Interviewer: The target is an ArsR family transcriptional regulator from Streptomyces: MKTQEQDWDAEAAERAVAVLKAVSDPSRYRLLWELSHGEMPVGALAETLGAHLAATSQHLAKLRAAGLVSSRREGTRVFYRTAGTHIRGLLEEVALVADHPGDPPPPTPPTP

The starting nanobody, numbered sequentially along its chain, is: QVQLVESGGGLVQAGASLRLSCAASGSISDNGLGYMGWYRQAPGKQRELVAAITLSAGSPNYADSVKGRFTISRDRAKNMVYLQMNSLKPEDTAVYYCNFKEFSKDKTYDSWGQGTQVTVSS

Computed backbone of the complex, before any changes:
Amino acid sequence: MKTQEQDWDAEAAERAVAVLKAVSDPSRYRLLWELSHGEMPVGALAETLGAHLAATSQHLAKLRAAGLVSSRREGTRVFYRTAGTHIRGLLEEVALVADHPGDPPPPTPPTP
Amino acid sequence: QVQLVESGGGLVQAGASLRLSCAASGSISDNGLGYMGWYRQAPGKQRELVAAITLSAGSPNYADSVKGRFTISRDRAKNMVYLQMNSLKPEDTAVYYCNFKEFSKDKTYDSWGQGTQVTVSS
């Protein structure tokens, strides 16, 4: 049986959609932005959001499940970081798109 | 906290090339998240994005009107961004502004240069 005869890769699309769903929440977006500037303990992240530690931990768990952040334990503290080098580029492209939302309409051929 | 100085503008004939340079100085983060780029404003028109390059990934982006003719590039070591403008048209006549947008934990910094005039005569 041949594989990948089609242009569309549904499994890759599902993985991509999971990433987008994870970042589509304002709190999770904020957390990812904060972590893109450096590793932080969960307590500081909760303070940044103005949220309880439990709610912040739930957001971070969703980001981790999507492969966007990882954590490590140091004594009694848990530190989070972005999981890969491409996360910063993703955030930059989102910001650029958000800052320039008006795509030009498709060109209409001139009608002399 | 970032100062931007454009250079390289001038008066040229249609079809010519120019290279714009933007020198960035001041409190620049080595690991800043954001983008640098060029906007232009012709008389009586709104300022429009021409080209941008992301700071971390280095991904270029272009307005449709300049795609294929203009190339943006960056020298990270010198904190320079360049706009190579080929096949210039009278419609490219504008003041060109360098922009640096950096996102920090709590703030967005949005710095602009004073602009450099590009005039393309027919």

Designer: All structures and outcomes here are computed predictions, unchecked by experiment.

Interviewer: How does the first step rate: binder substitutions L33→D, G34→E, K101→H and S104→N?

Designer: A far worse binder is predicted, with no reliable pose. In the parent, our best design so far, L33 packs against target W33, S36, H37, R88 and E92, G34's backbone bonds to target E92, and K101 pairs with target D99. Adding acids near E92 may hurt, but the four effects can't be separated.

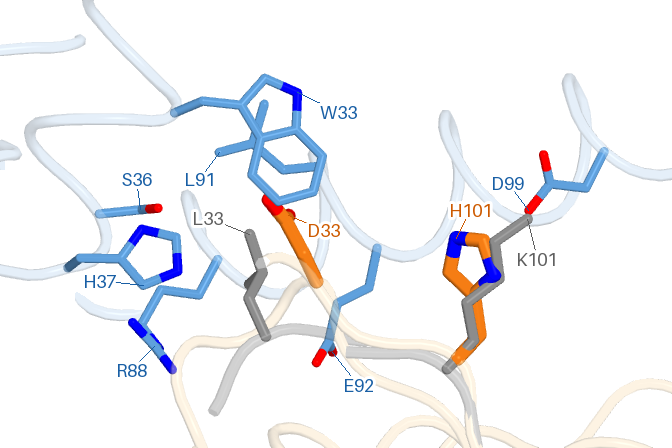
L33→D and K101→H overlaid on the parent's pose near target W33, E92 and D99, with old side chains gray, new ones orange and target residues blue. Each close-up shows one of several predicted models, with close polar atoms joined by dashes; the text follows the consensus of the predictions, so the two can differ.

Interviewer: Is L33→H expected to increase affinity?

Designer: No, a decrease is expected, and the pose becomes uncertain. Polar, flat histidine probably fits leucine's packing site poorly.

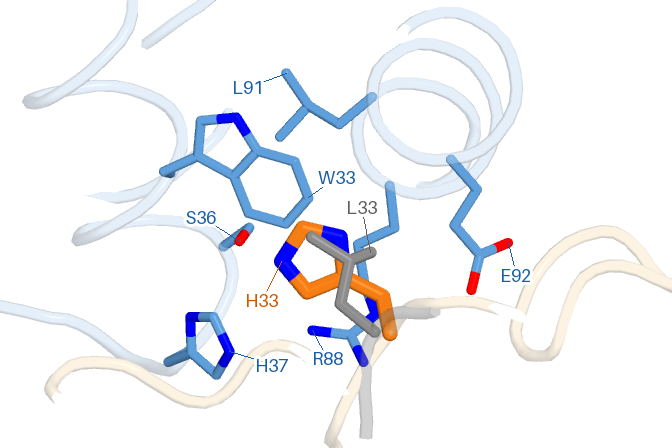
L33→H on the parent's pose, near target W33, H37 and R88.

Interviewer: Does combining Y35→H, F103→L, K105→I and D106→E enhance predicted affinity?

Designer: No, it is diminished, without a dependable pose. This alters Y35's contacts with target L96, D99 and H100, plus CDR3 contacts with target R30, W33, E34 and A95. No single substitution can be blamed.

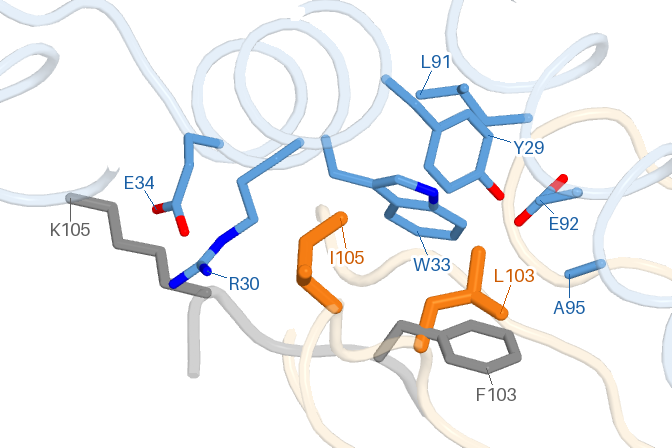
K105→I and F103→L on the parent's pose, near target W33, E34 and A95.

Interviewer: Is Y35→N better, worse or equivalent?

Designer: Far worse in the prediction, with no settled pose. This CDR1 tyrosine lies against target L96, D99 and H100 and hydrogen-bonds to D99. Asparagine is likely too short to do both jobs.

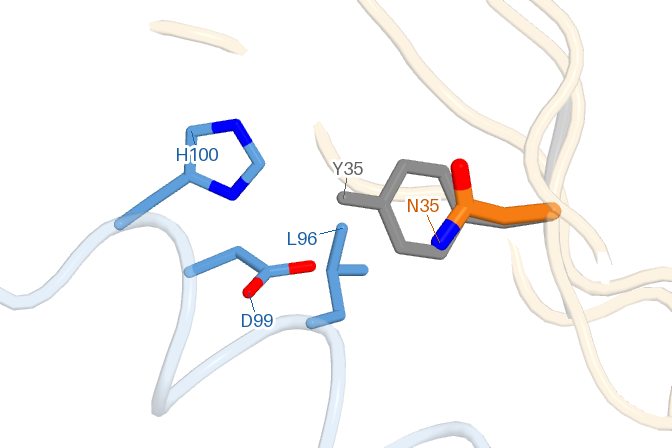
Y35→N on the parent's pose, near target L96, D99 and H100.

Interviewer: Should S59→A raise affinity?

Designer: No real change is expected, so the parent stays. Serine and alanine at this CDR2 position both merely graze target E93.

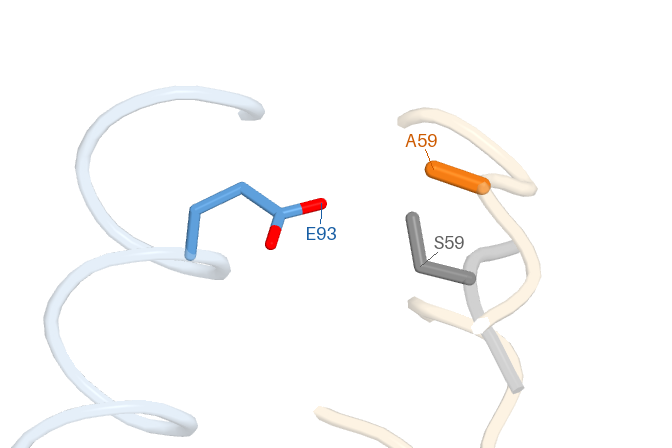
S59→A beside target E93.

Interviewer: Does S59→A with K105→R, Y109→E and D110→N enhance predicted affinity?

Designer: Yes, and all four carry forward into the new parent. In CDR3, K105 only rested against target E34. Arginine forms a salt bridge with it, hydrogen-bonds to the backbone of target E34, H37 and G38, and packs against H37 and M40. Position 59 still skims the target, and 109 and 110 make no lasting contact. Arginine is the likeliest contributor, though this step doesn't isolate it.

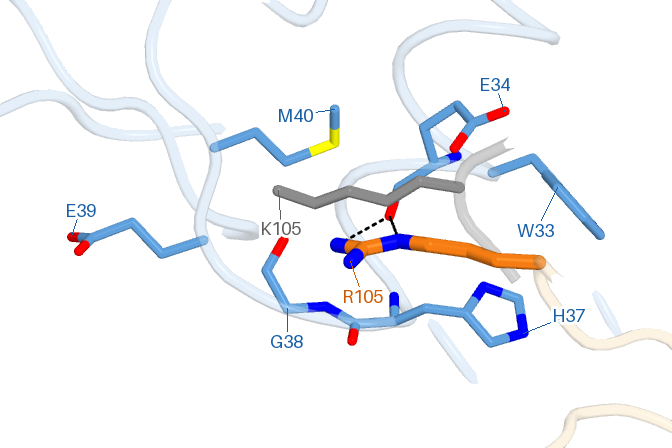
K105→R near target E34, H37, G38 and M40.

Interviewer: How do you rate G32→E, G34→N, N61→D and K101→R together?

Designer: Far worse by prediction, with no trustworthy pose. The CDR1 glycines bond through their backbones to target R88 and E92, and side chains might crowd that approach. N61's light contact with target E93 and K101's salt bridge to target D99 are also at stake, so the cause is unresolved.

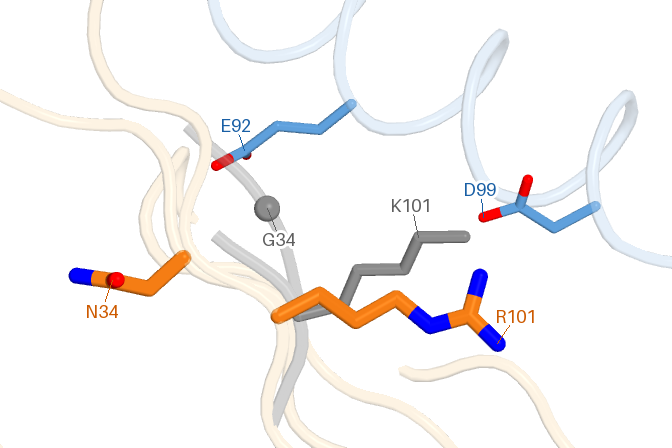
K101→R and G34→N on the parent's pose, near target E92 and D99.

Interviewer: Are G32→P, L33→Y, Y35→E and R105→F expected to increase affinity?

Designer: No, a large decrease is expected, and no clear pose emerges. Proline constrains a backbone that bonded to target R88, tyrosine enlarges position 33, glutamate puts an acid near target D99, and phenylalanine cannot make arginine's bonds. Any could contribute.

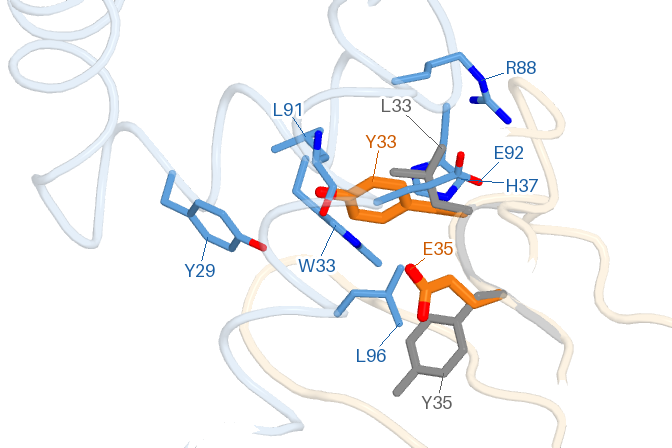
L33→Y and Y35→E on the parent's pose, near target W33, E92 and L96.

Interviewer: Does the T54→A, L55→A, A57→T and S104→E variant show enhanced predicted affinity?

Designer: No, it is greatly diminished, and its pose is unreliable. In the parent, CDR2 holds target E92 through T54's side chain and the backbones of L55 and A57, while S104 only brushes the target. Disturbing that hold is a plausible cause.

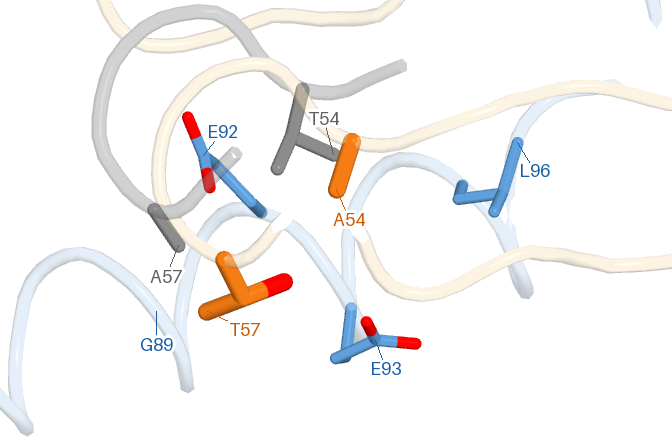
T54→A and A57→T near target G89, E92 and E93.

Interviewer: What is the verdict on T54→R?

Designer: A far worse predicted binder, lacking a credible pose. Threonine packs against target E92 and hydrogen-bonds to it. Arginine offers the complementary charge but is probably too long for the space.

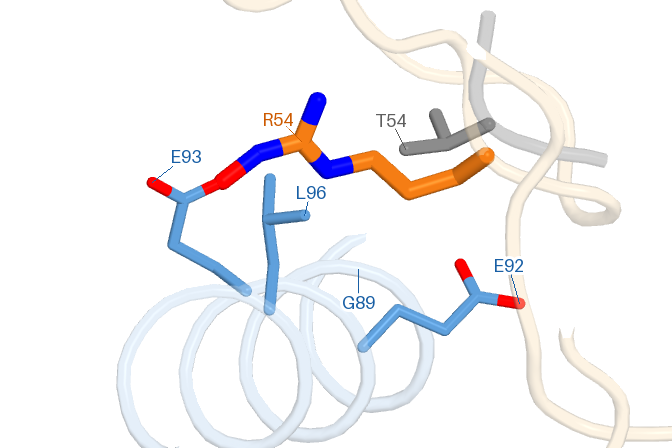
T54→R near target E92, E93 and L96.

Interviewer: Would you expect A57→H to increase affinity?

Designer: No, I expect a decrease. Histidine packs against target T85 and bonds to its backbone, and binder S56 gains a bond to target E92. But position 57 loses its own backbone bond to E92, apparently a poor trade.

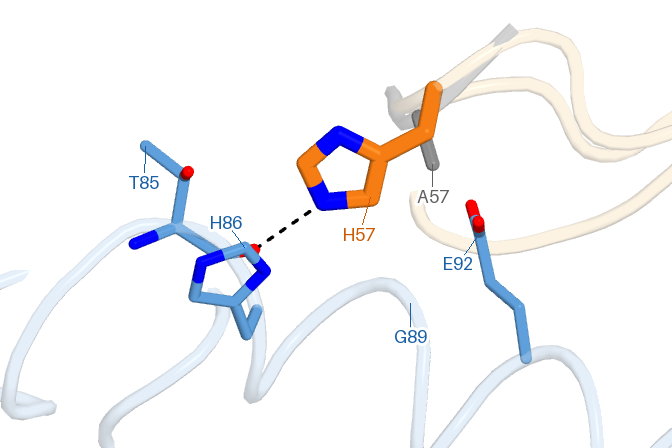
A57→H near target T85, G89 and E92.

Interviewer: Do Y35→N, L55→I, A57→V and N61→H together enhance predicted affinity?

Designer: No, it is diminished. Positions 55 and 57 keep their backbone bonds to target E92, and H61 bonds to target E93. However, N35 retains only target L96, losing D99 and H100. Binder L49 also leaves H100, and F103 leaves target W33 and A95. The losses seem to outweigh the gains.

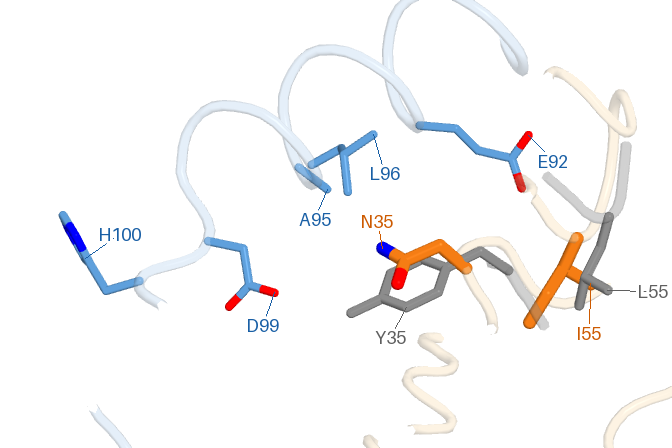
Y35→N and L55→I near target E92, L96, D99 and H100.

Interviewer: Is R105→K better, worse or equivalent?

Designer: Worse, as modelled. Lysine only packs against target H37, losing the salt bridge and backbone bonds. This supports arginine's role in the earlier gain. With charge unchanged, its branched tip, which can donate hydrogen bonds in several directions, seems to be what counts.

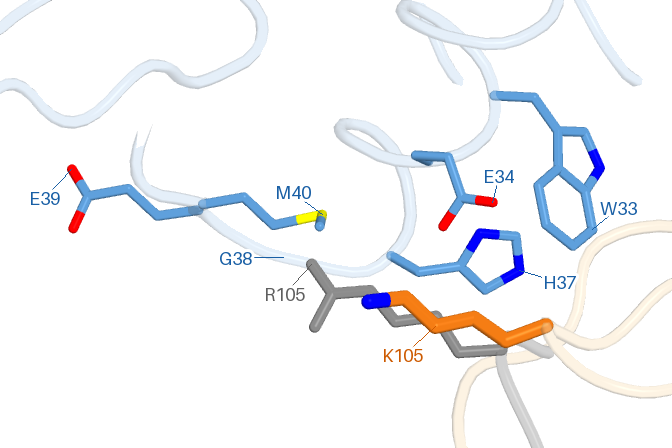
R105→K near target E34, H37, G38 and M40.

Interviewer: Should Y35→G, A57→L, R105→F and E109→S raise affinity?

Designer: No, a large drop is expected. The pose shifts, G35 has no stable contact, and binder Y39 loses target H100. L57 trades its bond to target E92 for packing on G89, while F105 lies against target R30 and W33 in place of arginine's network. New contacts elsewhere apparently don't compensate.

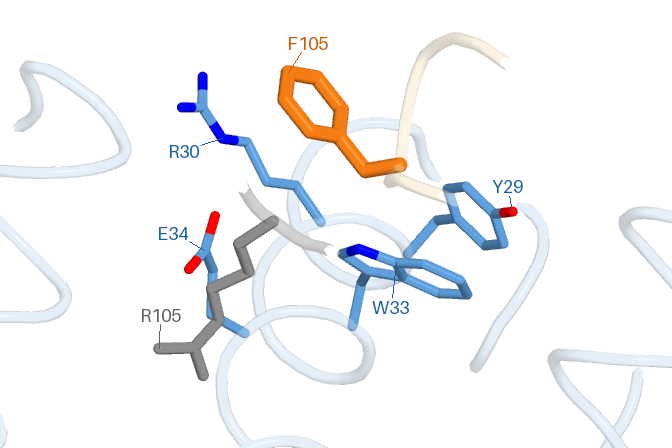
R105→F near target R30, W33 and E34, with the parent overlaid on the new pose.

Interviewer: Does L33→N show enhanced predicted affinity?

Designer: No, it is sharply diminished, with no convincing pose. Leucine in this parent nestles against target H37, R88, L91 and E92. Asparagine is similar in size but polar, which suggests the site needs a hydrophobic surface.

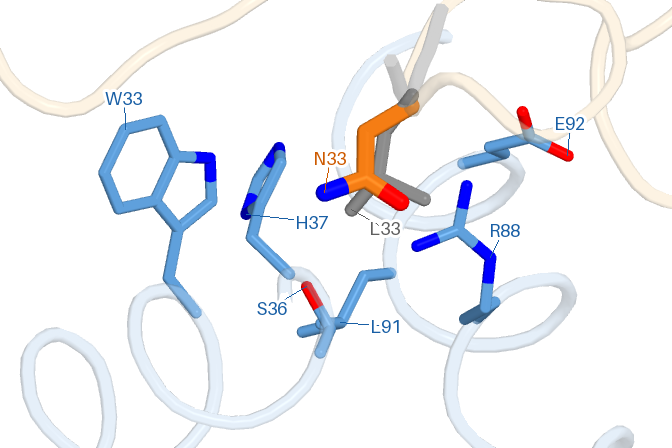
L33→N on the parent's pose, near target H37, R88, L91 and E92.

Interviewer: How does N61→H rate alone?

Designer: A better binder is predicted, and it becomes the parent. This CDR2 asparagine hardly reached target E93 and L96. Histidine hydrogen-bonds to the first and packs against the second, so a polar ring seems to suit this mixed surface. The earlier combination probably masked that benefit.

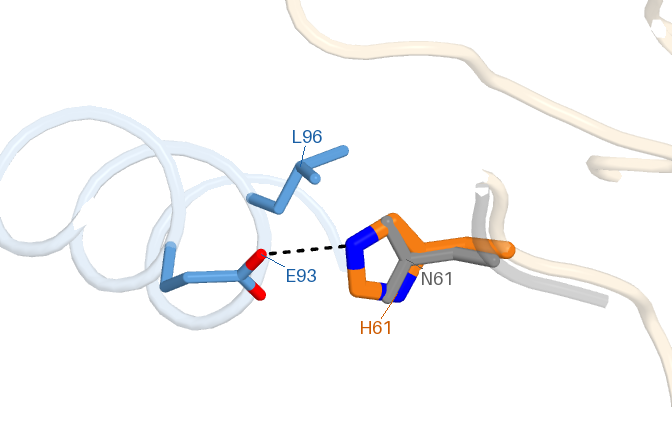
N61→H beside target E93 and L96.

Interviewer: Is F103→S expected to increase affinity?

Designer: Yes, an increase is expected, and it carries forward. Phenylalanine packed against target W33 and A95 and made a backbone bond to H37. Serine only grazes W33 and H37, although binder N31 now packs against H37. Perhaps removing bulk lets CDR1 settle, but the contacts don't fully explain the gain.

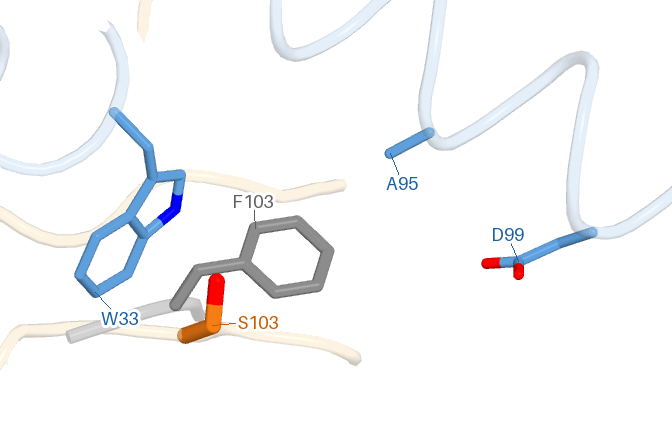
F103→S near target W33, A95 and D99.

Interviewer: Does L33→F enhance predicted affinity?

Designer: No, it is diminished. Phenylalanine keeps leucine's partners and adds target W33 and S36. Yet binder N31 loses its packing on target H37 and a bond to R88, and binder S56 stops packing on R88. The larger ring probably displaces its neighbors.

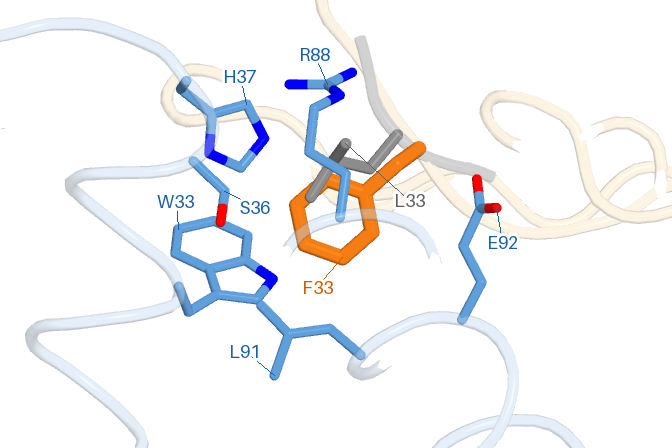
L33→F near target W33, S36, H37 and R88.

Interviewer: Which design comes out best?

Designer: The one carrying S59→A, N61→H, F103→S, K105→R, Y109→E and D110→N. It is predicted to bind far better than the start, with a confidently modelled interface: QVQLVESGGGLVQAGASLRLSCAASGSISDNGLGYMGWYRQAPGKQRELVAAITLSAGAPHYADSVKGRFTISRDRAKNMVYLQMNSLKPEDTAVYYCNFKESSRDKTENSWGQGTQVTVSS

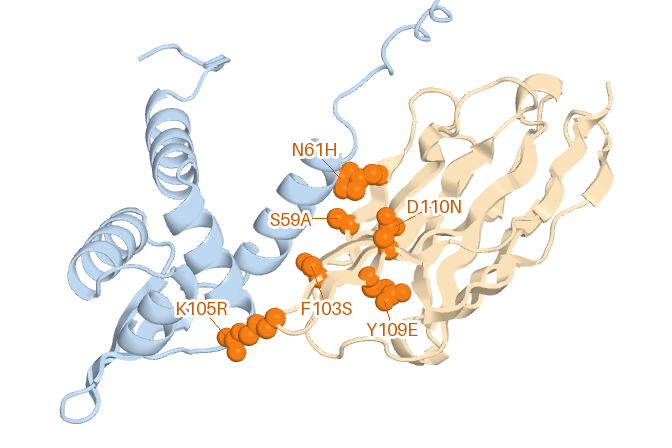
The final complex, with the target pale blue, the binder pale orange and side chains that differ from the start as orange spheres.

Interviewer: What does this target want from a binder?

Designer: The predictions favor surrounding target E92 with backbone bonds from binder G34, L55, S56 and A57, with compact T54 alongside. Binder N31, G32 and S56 hold target R88, and L33 supplies a medium-sized hydrophobic side chain beside it. Binder Y35 spans target L96, D99 and H100, supported by K101's salt bridge to D99 and framework Y39 and L49 against H100.

They also favor arginine at binder position 105 for target E34 and the nearby backbone, histidine at 61 for target E93 and L96, and a small serine at 103. They disfavor polar or aromatic replacements for L33, shrinking Y35, bulk at 54 or 57, and lysine at 105. Extra contacts appear to help only when the existing hold on target R88 and E92 survives.